Shaping a minibinder against an Oxalobacteraceae transmembrane protein

The surface this binder covers is made of loops, a strand and neighbouring helices, with hydrophobic side chains interspersed among charged ones. It belongs to a transmembrane protein from Oxalobacteraceae, and the sequence used may be one domain of that protein.

Target sequence: MKAFVFRCVTCLVLLQAPWAHGTPASPFSFGVIAKQLKAANGEATVRNAIAESDADNLAFVVANGIKAVDEPCTDTVYKNRRALLNSAKNGLVVSITASDWAQCVNAKNRSIATDRISRLRDLFFADEFSLGDSKIPLIRQSSMPQFRMYAENMRWRINDVMFATINLPSNNNNYLNAAGRNSEFEDRQIANTDWLKRLFLTAKIGKLDGIVLFCDGNPFVPAEHTSFFSSDNKREGYANIRRQIMAFAAKFPGRILIVHSDQNAHQVSAPRNIDWHGNIGTFRADTPWRKISVDSALPQLFTAINPALSVQTVHR

Starting binder, 64 residues: GLEAKLRELEIMFAELEKLAAKVEANYKAAGAKDLDEMRVANKYQYVQDERGIAAEEVKEILES

Every structure and outcome here comes from a computational prediction, and nothing is measured in a laboratory.

The binder meets the target with its second helix. Binder residues L35, M38, R39, N42, Q45 and Y46 lie mainly against the target loops bearing E128, F129 and P137 to I139. Farther along, binder residues D49, E50, I53, E56, E57 and E60 face a positively charged region formed by target R155 and the stretch from K197 to I205. Each mutant is made from, and compared with, the running best, initially the starting binder.

The first mutant combines D to E at position 49 with E to F at position 50, and predicted affinity decreases sharply. In the running best, D49 forms a salt bridge with target R155, while E50 lies against target R198 and pairs with its charge. Glutamate lengthens the first acid, and phenylalanine removes the second. The mutant cannot be placed reliably on the target, so its contacts are unknown, and either replacement could be responsible.

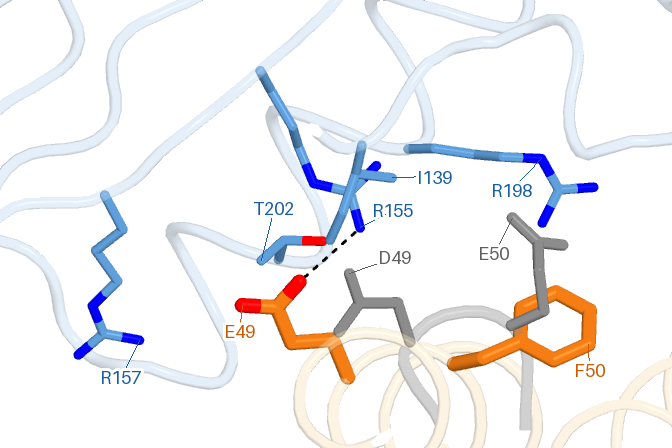
D to E at position 49 and E to F at position 50, with old side chains in gray, new ones in orange and target residues, including R155 and R198, in blue. Throughout, dashed lines are the polar contacts of just the one model drawn; only those that persist from model to model count as bonds in the text.

With N to Q at position 42 and E to D at position 50, the next mutant comes out far behind in the prediction. Binder N42 rests on target P137 and hydrogen bonds to the backbone of L138. Both replacements keep the functional group but alter its reach, adding a carbon at 42 and removing one at 50. No dependable binding arrangement emerges, which suggests that length matters at one or both sites.

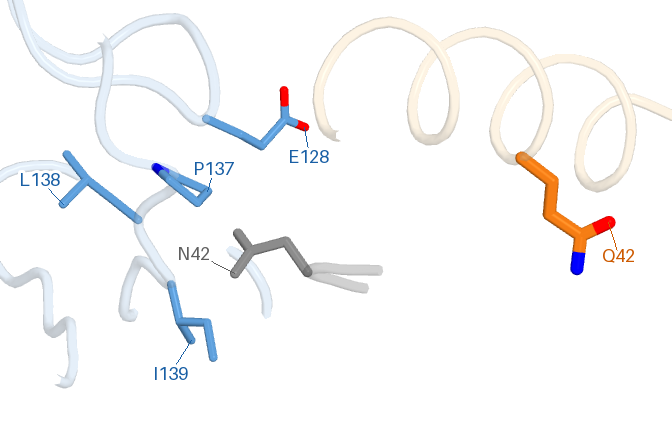
N to Q at position 42, overlaid on the parent's pose near target P137 and L138.

Replacement of E to H at position 56 leaves predicted affinity about the same. Binder E56 pairs with target K204 and leans on I205, whereas histidine only grazes these and L201. The binder shifts, also separating its Q45 from target I139 and its E60 from target K204. The salt bridges to K204 therefore seem dispensable, but with no gain the replacement is not kept.

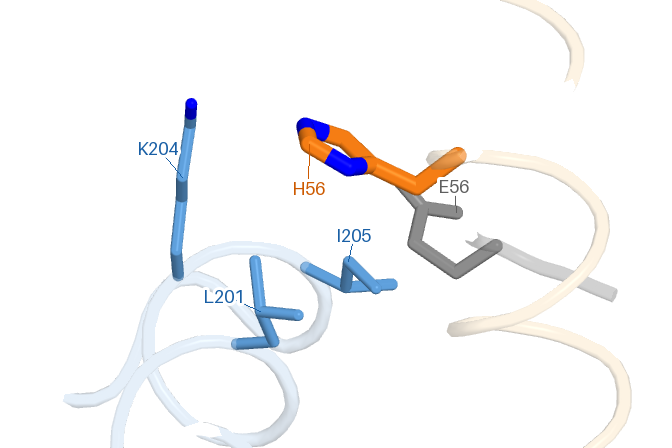
E to H at position 56, beside target L201, K204 and I205.

When R to A at position 39 accompanies K to P at position 43, the modelled interaction gets much weaker. Binder R39 lies across target E128 and F129 and forms a salt bridge with E128, which binder K43 only brushes. Alanine has neither arginine's reach nor its charge, and proline tends to break helices. Either could explain why the model finds no convincing placement.

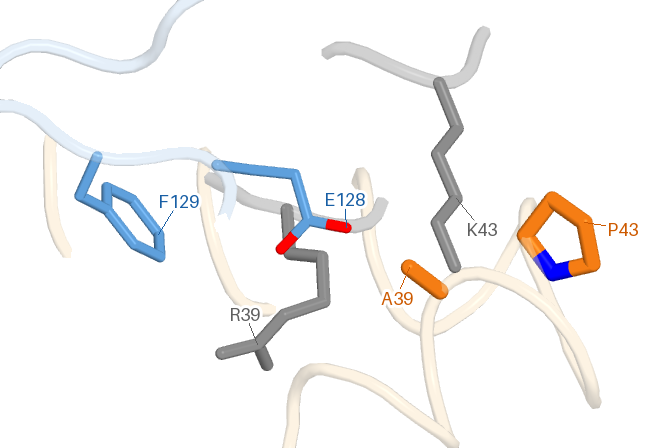
R to A at position 39 and K to P at position 43, overlaid on the parent's pose near target E128 and F129.

Pairing R to F at position 39 with E to D at position 50 greatly decreases predicted affinity. Phenylalanine cannot form the salt bridge with target E128, and aspartate may be too short to meet target R198 well. Both explanations are inferences, since the mutant's position on the target is uncertain.

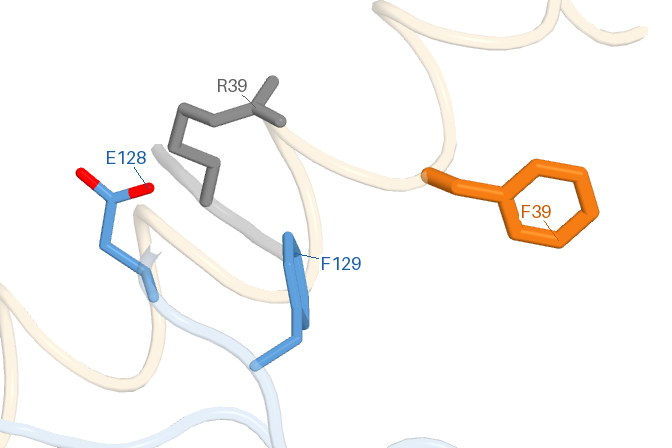
R to F at position 39, overlaid on the parent's pose beside target E128 and F129.

A mutant carrying Q to G at position 45 and E to K at position 50 falls far behind in the prediction. Glycine removes the side chain that rests on target I139 and can loosen a helix, while lysine would bring a positive charge toward target R198. No reliable complex results. Every mutant so far that alters E50 fares badly, although each carries a second replacement.

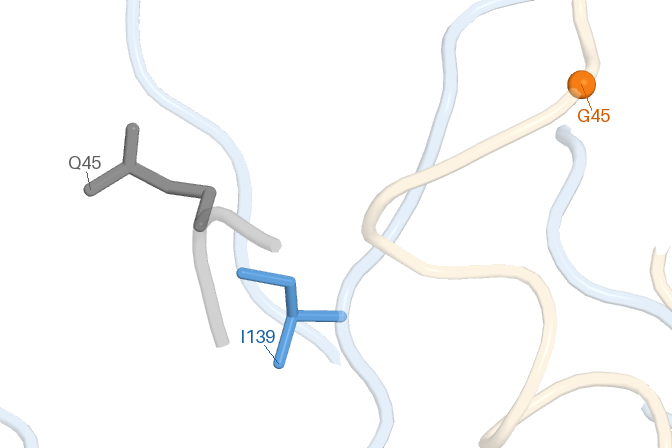
Q to G at position 45, overlaid on the parent's pose next to target I139.

With N to L at position 42 and K to Y at position 43, the modelled interaction gets weaker. Leucine touches target E128, P137, L138 and I139, but its side chain cannot make asparagine's hydrogen bond to the L138 backbone. Y43 finds no lasting partner, and the shifted binder loses the salt bridge from its E60 to target K204. Broader packing may be a poor trade for that hydrogen bond, though the replacements are not tested separately.

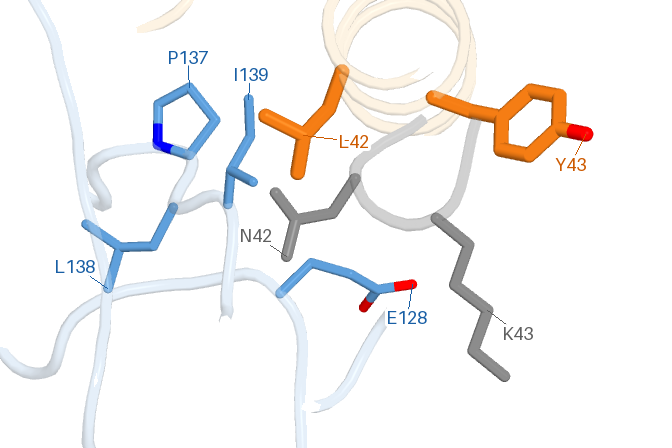
N to L at position 42 and K to Y at position 43, with target E128, P137, L138 and I139.

Combining K to F at position 43 with E to H at position 56 decreases predicted affinity. The old side chains lie by target E128 and K204 respectively, and the new ones cannot be located with confidence. Because H56 alone makes little difference, suspicion falls on F43, by itself or in combination. Lysine may suit the neighbourhood of acidic E128 better than a ring does.

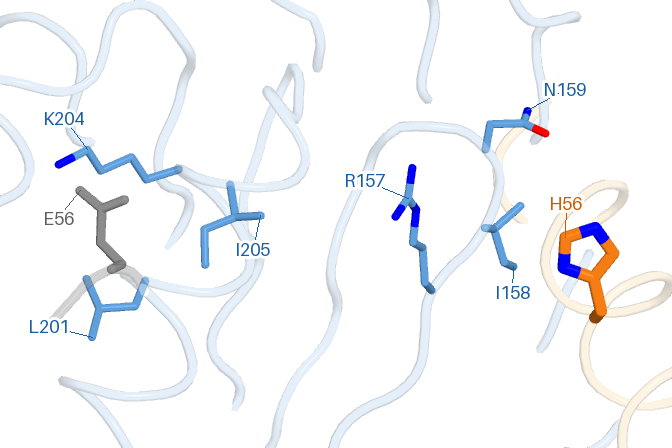
E to H at position 56, overlaid on the parent's pose near target L201, K204 and I205.

Replacement of R to Y at position 51 increases predicted affinity. Neither side chain keeps in contact with the target, so direct contacts do not explain the gain. The binder does shift, and an indirect effect on how it sits is possible. This mutant becomes the running best, and Y51 is carried forward.

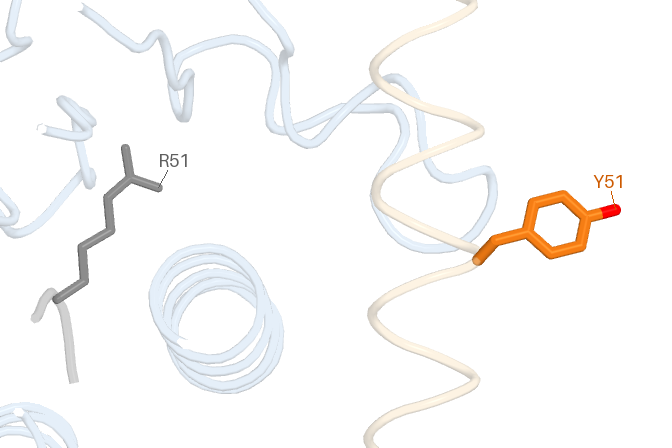
R to Y at position 51, with the parent overlaid on the mutant's pose and no target residue near enough to draw.

Adding E to Y at position 37 leaves the modelled interaction essentially unchanged. The binder moves, but neither glutamate nor tyrosine engages the target steadily. The running best stays as it is.

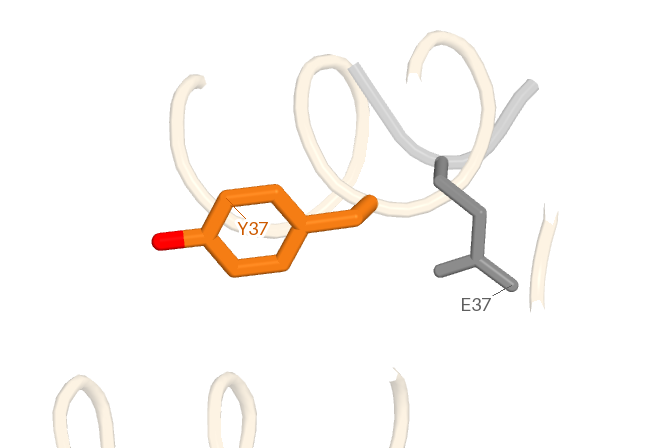
E to Y at position 37, with the parent overlaid on the mutant's pose and no target residue within drawing range.

The mutant with R to I at position 39 comes out far behind in the prediction. Isoleucine still touches target F129 but loses both the packing and the salt bridge with E128, and binder L35 slips away from target K135, which it touches in the running best. This single replacement isolates position 39 and suggests that hydrophobic contact alone cannot stand in for arginine's length and charge.

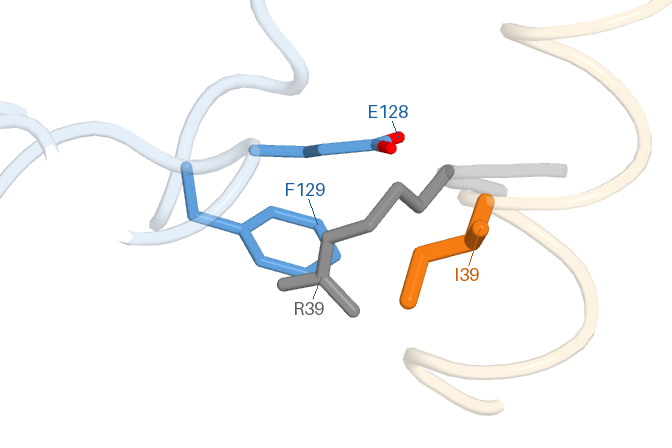
R to I at position 39 beside target E128 and F129, with the parent overlaid on the mutant's pose.

After E to Q at position 57, predicted affinity holds about level. The salt bridge with target K197 gives way to glancing contact with K197 and L201 as the binder shifts. This charge pair appears to contribute little, and the replacement is not retained.

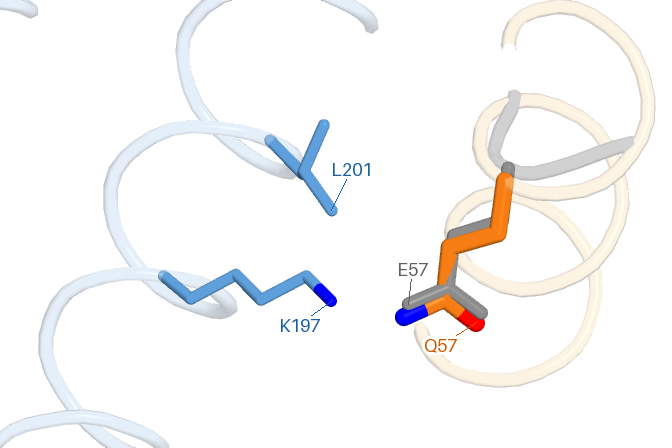
E to Q at position 57, near target K197 and L201.

Together, Q to F at position 45 and D to E at position 49 make the modelled interaction much weaker. Phenylalanine loses glutamine's contact with target I139, while E49 keeps the salt bridge to target R155 and also reaches T202. Binder L35 and Y46 part from target K135 and S143 respectively. The larger side chains may displace the helix, but their effects cannot be separated.

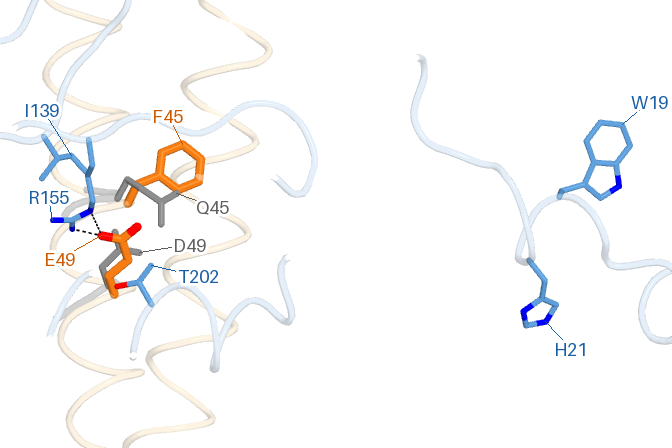
Q to F at position 45 and D to E at position 49, with target residues including I139, R155 and T202.

A mutant joining E to Y at position 37 with Q to F at position 48 comes out ahead in the prediction. Neither position makes lasting contact with the target, before or after. The binder resettles so that its D49 touches target T202, while its E57 lets go of target K197. Since Y37 alone is neutral, F48 probably supplies the gain, alone or with Y37, by a route the contacts leave unclear. Both replacements are kept.

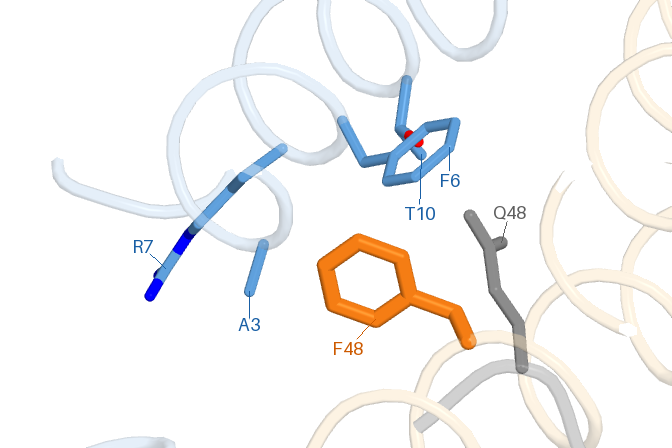
Q to F at position 48 near target A3, F6, R7 and T10, with the parent overlaid on the mutant's pose.

The best design overall carries Y37, F48 and Y51. Its interface is confidently modelled, and its predicted affinity is far above that of the starting binder.

Final binder: GLEAKLRELEIMFAELEKLAAKVEANYKAAGAKDLDYMRVANKYQYVFDEYGIAAEEVKEILES

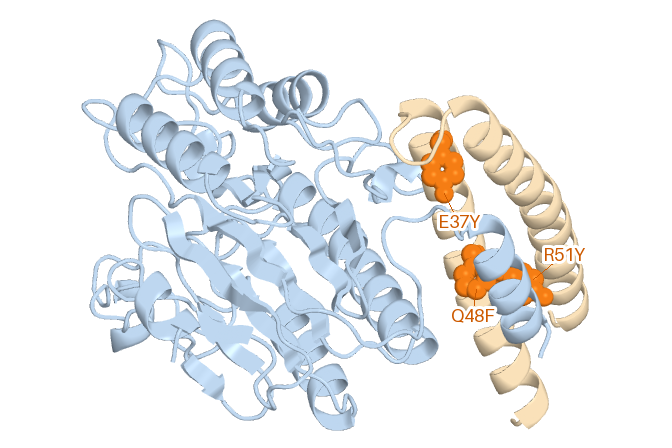
The final complex, with the target in pale blue, the binder in pale orange and the side chains that differ from the start as orange spheres.

Against this target, the predictions favor a helix with hydrophobic L35 and M38 on target F129, Q45 and Y46 on target I139, and I53 on target R198 and L201. The clearest polar preference is for a long, positive side chain at 39, facing target E128. Paired replacements suggest, less firmly, keeping asparagine at 42 for the target L138 backbone, aspartate at 49 for target R155 and glutamate at 50 for target R198. The acids at 56 and 57 seem more negotiable. The predictions disfavor hydrophobic replacements at 39, as well as combinations that resize the central polar residues, put a ring at 43 or 45, or bring proline or glycine into the helix. They favor leaving the contact face intact, with aromatic side chains beside it at 48 and 51.